Mutating a nanobody against an archaeal peptidylprolyl isomerase

An arginine on one of the target's helices sits in the middle of this site, with a histidine next to it and a strand edge nearby. The target is an archaeal peptidylprolyl isomerase, possibly just one domain of it, and the binder is a nanobody (VHH). All structures and outcomes here are computational predictions, and none has been measured experimentally.

Target sequence: MYYRLFSKNRLIKVTDKVKVSHIFVKKYSEAEQILEELRHGADFNNLAKTHSLCTTRKDGGKLPEFSKGRMVKEFEDVAFKLNKGEISGVVKTKIGYHIIKREE

Starting nanobody: QVQLVESGGGLVQAGGSLRLSCAASGRTSSIVAYGWFRQAPGKERDIVAAILIDGGKTYYADSVKGRFTISRDNAKNTVYLQMNSLKPEDTAVYYCNALLYNPPTNIYSHSWGQGTQVTVSS

Predicted starting complex, target first:
């Protein structure tokens, strides 16, 4: 995956945006409990509705599509590493812990 | 890099039984859990049962508890779903799923079988 910017801005990286869902919790132990539920086949978006502390919980943890430079680095790096349908392990940011699923 | 092949679906009368099988091949050492999911016409794909590789703990959806049993054959890399006391509501395409984990990247991914039709007639 690569990104290219030309002097005239005529080239835009075609895969420079991602759609992800996330589950945000304050404690590592809470994030690990959620991963255990996921290993048992629980639905990610339902777990977000139940457990996430982010306002996106109402939509199953779904975030609007975003480009690089829009999110905190730790979150963004993982989001762009995931392929469609993949789920991260626990991701630490300054505000807490996340589990991230690539939607598209 | 994991292939899953389901078998055992078919047509059965209400109250009957079927046993689904799912043979895994490829990088099976990456598998941390198996699951059976199902999708009825017009509905989303739902979890039916799951089994963890480590420890063998199982999970069942409420609608199938006491009627369905998930199990593994350690020697054959095969997971089974024994379905007893079948109801018309169990009619669906049943999918085998493997949850894979890659420790170096800290990423989980799913591998899916092609699905097998189960039809339960009244």
């Amino acid at each position: 995956m690569y990104y290219r910017l030309f002097s005239k801005n005529r080239l835009i990286k075609v895969t420079d945006k991602v759609k992800v869902s996330h589950i945000f919790v304050k404690k590592y132990s809470e994030a690990e409990q959620i991963l255990e539920e996921l290993r048992h086949g629980a639905d990610f978006n339902n777990l977000a509705k139940t457990h996430s502390l982010c306002t996106t919980r109402k939509d199953g943890g779904k975030l609007p599509e975003f480009s690089k430079g829009r999110m905190v680095k730790e979150f963004e790096d993982v989001a762009f590493k995931l392929n469609k349908g993949e789920i991260s392990g626990v991701v630490k940011t300054k505000i807490g812990y996340h589990i991230i699923k690539r939607e598209e | 890099q994991v292939q899953l092949v389901e078998s055992g679906g078919g047509l059965v009368q209400a109250g009957g039984s079927l046993r689904l099988s799912c043979a895994a091949s490829g990088r099976t050492s990456s598998i941390v859990a198996y699951g059976w999911f199902r999708q009825a016409p017009g509905k989303e794909r739902d979890i039916v049962a799951a089994i963890l590789i480590d420890g063998g703990k199982t999970y069942y959806a409420d609608s199938v508890k006491g009627r369905f049993t998930i199990s593994r054959d350690n020697a054959k890399n095969t997971v089974y779903l024994q379905m007893n006391s079948l109801k018309p509501e169990d009619t669906a395409v049943y999918y085998c799923n493997a949850l894979l984990y890659n420790p170096p990247t800290n990423i989980y991914s799913h591998s899916w079988g092609q699905g097998t039709q189960v039809t339960v007639s009244s």

Numbering is sequential along each chain, with no antibody scheme applied. At the start, the binder's I47, A50, L52 and Y59 gather around target R39, H40 and G41. CDR3 also touches R39 and runs along target E86 to G89. Each round mutates the baseline, meaning the best design so far.

1. A33Q/N106V changes two binder loops. A33 in CDR1 only grazes target R39, while N106 in CDR3 rests on target G89 and shares a backbone hydrogen bond with it. The variant will presumably bind far more weakly than the baseline. The model finds no reliable binding arrangement. Glutamine may crowd position 33, or branched valine may distort CDR3, but the two effects can't be separated here.

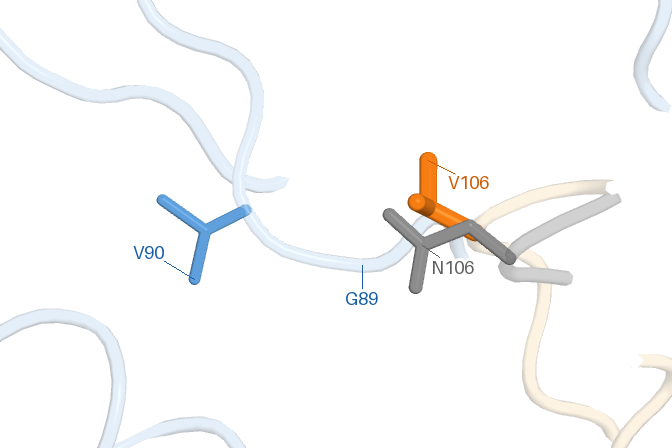
N106V near target G89 and V90, with the old side chain gray, the new one orange and target residues blue. These views use one predicted model apiece and draw its polar contacts as dashes; the text goes by what most predictions agree on, which may be fewer bonds.

2. Y108D replaces a CDR3 tyrosine that lies against target R39, I87 and G89, hydrogen-bonds to R39 and pairs its backbone with I87. If it is introduced, binding is predicted to weaken sharply. No dependable complex emerges. A short, charged aspartate probably can't fill the space that the ring occupies between helix and strand.

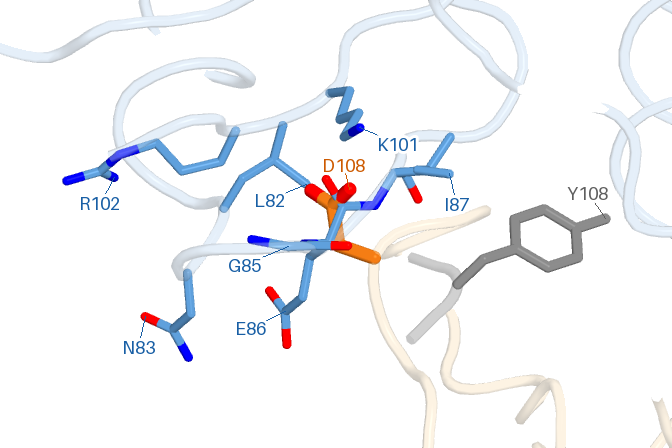
Y108D laid onto the earlier design's pose, with target residues including L82, E86 and I87.

3. L52Y/L99E alters two leucines: L52 in CDR2 touches target R39 and H40, and L99 in CDR3 touches R39. The notable result is a predicted drop in binding. Y52 hydrogen-bonds to target E36 and H40, E99 forms a salt bridge with R39, and binder K57 forms another with E36. However, binder A50 leaves H40 and Y108 loses its hydrogen bond to R39. The new polar pairs may not repay the cost of shedding water.

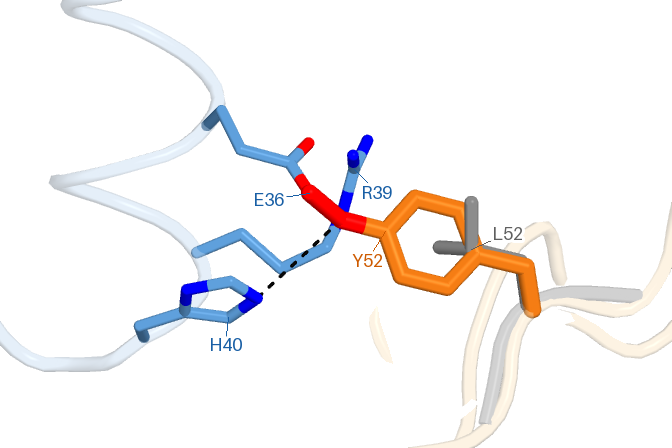
L52Y with target E36, R39 and H40, the old binder laid onto the new pose.

4. A50I/L52V redistributes bulk in CDR2, where A50 contacts target H40 and L52 contacts R39 and H40. The pair weakens predicted binding. I50 reaches H40 and G41, but V52 keeps only H40, and binder Y59 comes away from that histidine. Lost coverage of R39 and H40 could explain it, though neither mutation is tested alone.

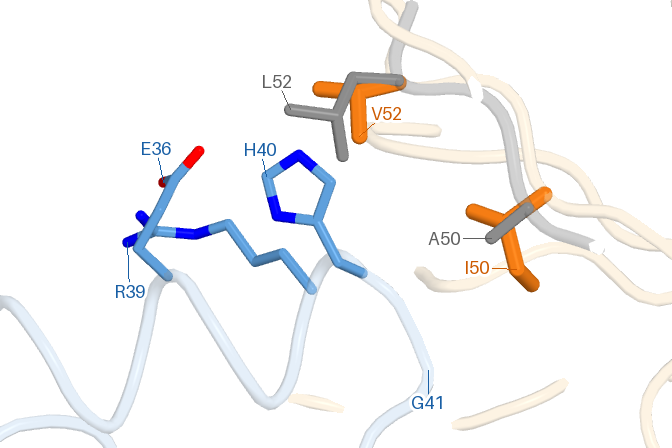
L52V and A50I beside target E36, R39, H40 and G41.

5. Y108L puts an aliphatic side chain in place of the ring that contacts target R39, I87 and G89. Expect this variant to bind much more weakly than the baseline. It has no trustworthy placement on the target, which suggests that hydrophobicity alone can't substitute for tyrosine's flat shape and reach.

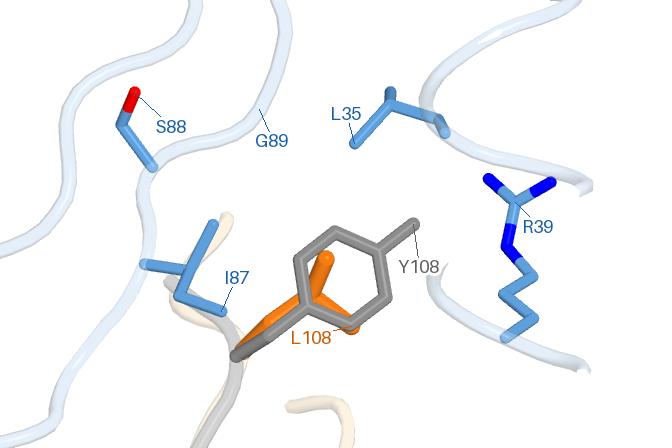
Y108L laid onto the earlier design's pose, among target L35, R39, I87, S88 and G89.

6. Y108Q offers an amide in place of the same tyrosine and its hydrogen bond to target R39. With this mutation, modelled binding falls steeply. Again the binder's position is left uncertain. Glutamine can hydrogen-bond, so that ability is apparently not enough without the ring's packing surface.

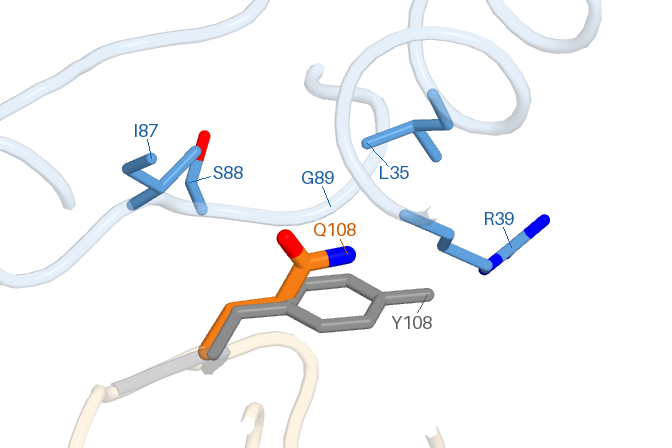
Y108Q laid onto the earlier design's pose, with target L35, R39 and I87 to G89.

7. Y34F removes the hydroxyl from a CDR1 residue that has no lasting contact with the target. It turns out to improve predicted binding, and it joins the baseline. F34 makes no lasting contact either, so the interface doesn't explain the gain. An effect on the nanobody's own packing is one possibility.

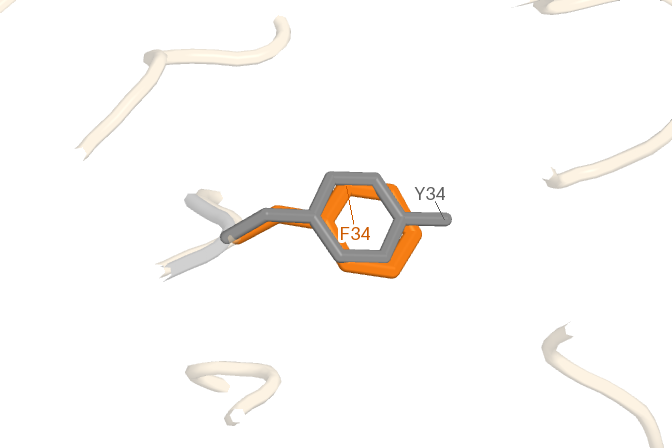
Y34F, with no target residue close enough to be drawn.

8. Y108W enlarges the ring, which in this baseline touches target L35 as well as R39, I87 and G89 and makes both its original hydrogen bonds. The mutation greatly weakens computed binding. The model can't settle on a convincing complex. Being aromatic seems insufficient, and the wider indole may not fit where tyrosine does.

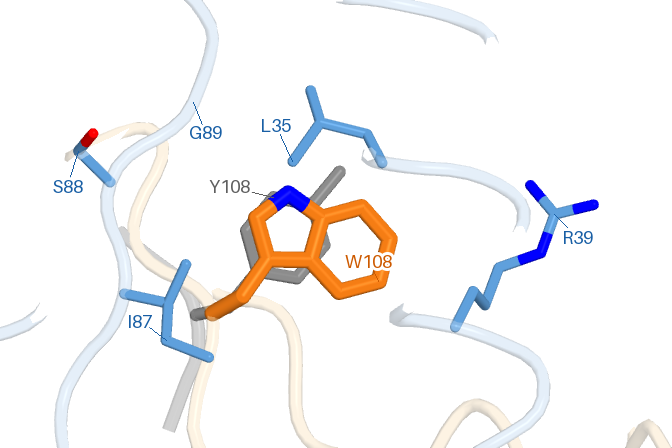
Y108W among target L35, R39, I87, S88 and G89.

9. N106G removes the side chain from the residue that leans on target G89 and bonds to its backbone. This variant will presumably be a far weaker binder than the baseline. No reliable arrangement is found, even though glycine could in principle make the same backbone bond. The asparagine side chain may help hold the loop in shape.

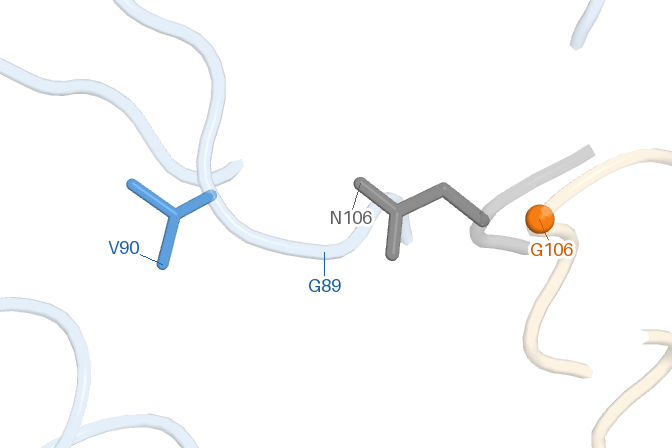
N106G laid onto the earlier design's pose, next to target G89 and V90.

10. L99T/S109R changes two CDR3 positions, with L99 resting on target R39 and S109 now only brushing E86. If both go in, binding is expected to weaken considerably. R109 contacts E86 without forming a salt bridge, and T99 hardly reaches R39. New contacts elsewhere, including a salt bridge from binder K57 to target E36, don't compensate. Thinner packing on R39 is a plausible cause, but the added arginine could contribute too.

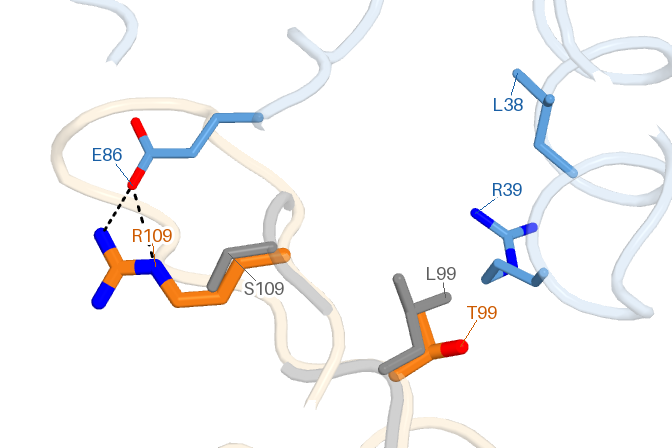
L99T and S109R with target L38, R39 and E86.

11. L99F swaps the leucine on target R39 for an aromatic residue. The result is stronger predicted binding, and F99 is carried forward alongside F34. The ring touches both R39 and target L38, while binder Y108 gives up its packing on R39. A broad nonpolar face probably suits the arginine's long chain and flat tip, which is consistent with the setbacks in the rounds that included E99 or T99.

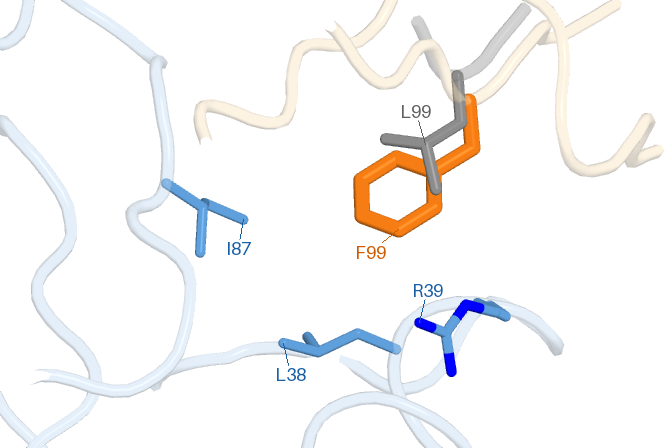
L99F with target L38, R39 and I87.

12. I107D puts a charge where a CDR3 isoleucine nestles against target K81, L82 and E86. It substantially weakens modelled binding. The model offers no credible docked structure. Despite the charged ends of K81 and E86, the isoleucine likely uses their carbon chains and L82 as a greasy patch. Aspartate would forfeit that packing and might repel E86.

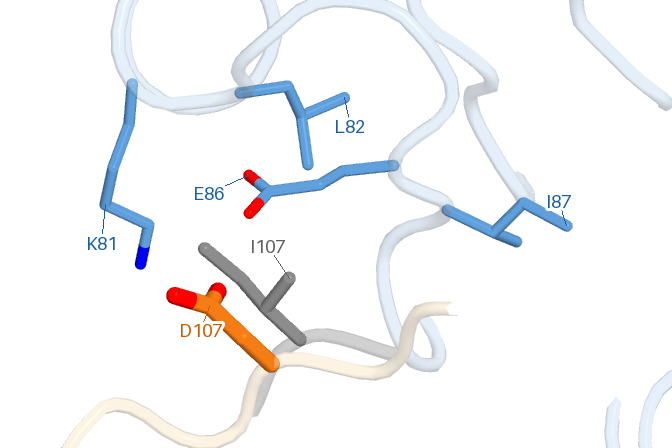
I107D laid onto the earlier design's pose, with target K81, L82, E86 and I87.

13. A33I enlarges the CDR1 alanine that sits just within reach of target R39. The variant is expected to bind far more weakly than the baseline. Its placement on the target becomes unreliable. With only one mutation involved, this points to a lack of room at position 33, which would also fit the round that included Q33.

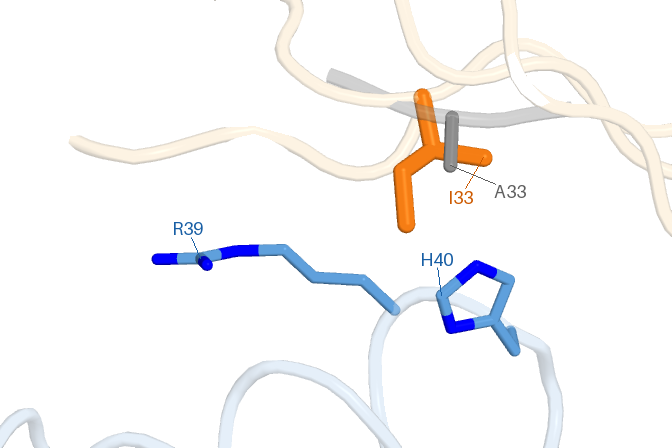
A33I near target R39 and H40.

14. A50Q/T105L changes A50, which touches target H40, and T105 in CDR3, which has a backbone hydrogen bond involving target K81. With both in place, predicted binding improves, and the pair enters the baseline. Q50 lies against R39 and hydrogen-bonds to both its side chain and its backbone, while L105 finds target F6 and R10. Binder F37 and I47 now contact H40, and binder H110 bonds to the backbone of target L38. Some contacts go: I47 with G41, F99 with L38, and Y108's hydrogen bond to R39. Either the amide's fit to R39 or the new hydrophobic contact could be responsible, or both.

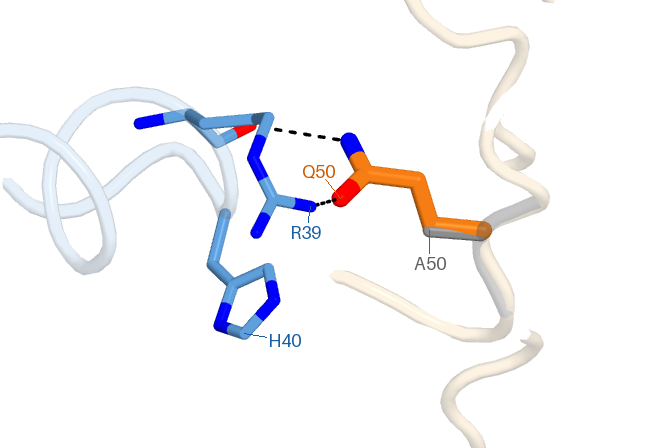
A50Q with target R39 and H40, the old binder laid onto the new pose.

15. N106K puts a long, positive side chain at the position that touches target G89 and pairs with its backbone. Here the prediction is a large loss of binding. K106 keeps the backbone bond but no longer packs against G89. The compact asparagine seems to supply a close fit or a loop shape that lysine can't.

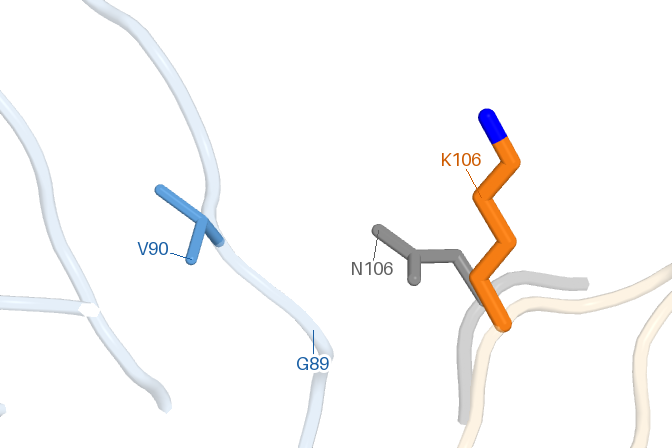
N106K beside target G89 and V90.

16. N102I makes a CDR3 residue hydrophobic at the fringe of the site, where it just skims target R10. It weakens predicted binding by a wide margin. I102 skims R10 in much the same way, so the contacts give no explanation. The loop's own conformation may be involved.

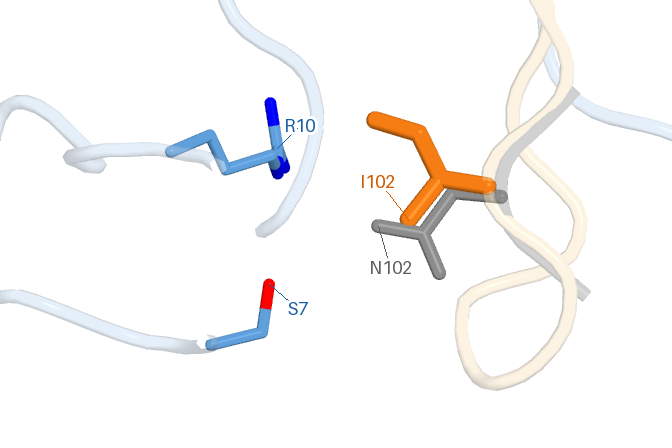
N102I near target S7 and R10.

17. N106Q keeps the amide but lengthens, by one methylene, the side chain of the residue lying on target G89. This variant will presumably bind much more weakly than the baseline. The backbone bond survives and binder Y108 picks up target S88, but position 106 loses its packing on G89. Together with the other substitutions here, this suggests that asparagine's exact size and geometry matter.

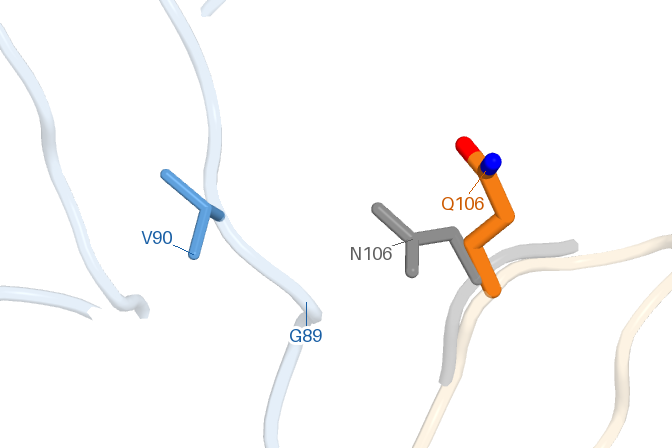
N106Q beside target G89 and V90.

18. Y108W returns in the current baseline, where Y108 touches target L35 and G89 and pairs with the I87 backbone, but has no bond to R39. If it is introduced, modelled binding drops sharply. W108 keeps the backbone bond yet loses the L35 and G89 packing. Binder N106 also stops packing on G89, although S109 gains target E86. Since there is no R39 bond to lose, a poor fit of the larger ring is the likelier cause.

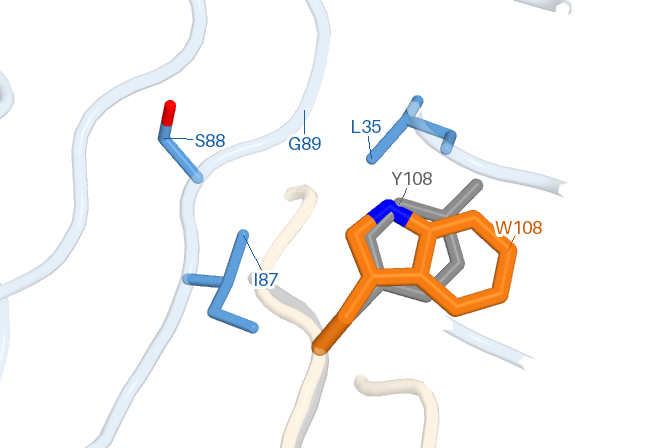
Y108W with target L35, I87, S88 and G89.

The best design overall is the one from round 14, carrying Y34F/A50Q/L99F/T105L. It is predicted to bind far better than the starting nanobody, and its interface is modelled with confidence.

Final nanobody: QVQLVESGGGLVQAGGSLRLSCAASGRTSSIVAFGWFRQAPGKERDIVAQILIDGGKTYYADSVKGRFTISRDNAKNTVYLQMNSLKPEDTAVYYCNAFLYNPPLNIYSHSWGQGTQVTVSS

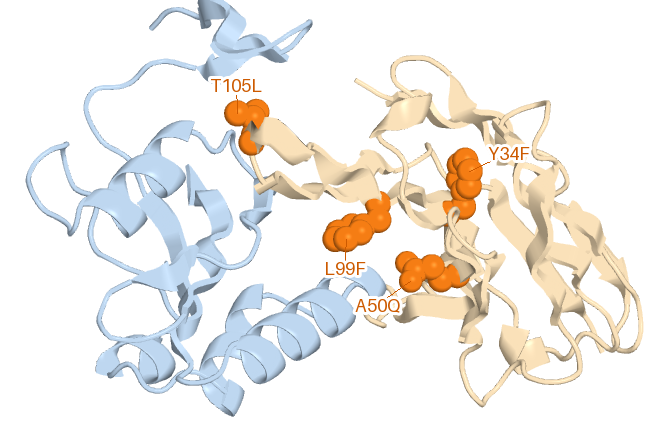
The final complex, with the target pale blue, the binder pale orange and the side chains that differ from the start as orange spheres.

For this target, the predictions favor surrounding R39 with uncharged side chains: phenylalanine at binder position 99, leucine at 52 and glutamine at 50, with H110 alongside. Binder F37, I47 and Y59 cover target H40. Leucine at 105 reaches target F6 and R10, though its benefit is only seen together with Q50. Away from the interface, phenylalanine is preferred to tyrosine at binder position 34.

Along the target's strand edge, the predictions favor keeping binder N106, I107 and Y108. That means a compact asparagine on G89, a hydrophobic side chain on the K81, L82 and E86 patch, and a tyrosine against L35 and G89, with backbone bonds to G89 and I87. Those backbone bonds don't suffice when the side chains fit poorly. The changes to avoid are bulk at binder position 33, isoleucine at 102, aspartate at 107 and any of the tested replacements at 106 or 108. Extra salt bridges are no guarantee either, since both variants that gain them have weaker predicted binding.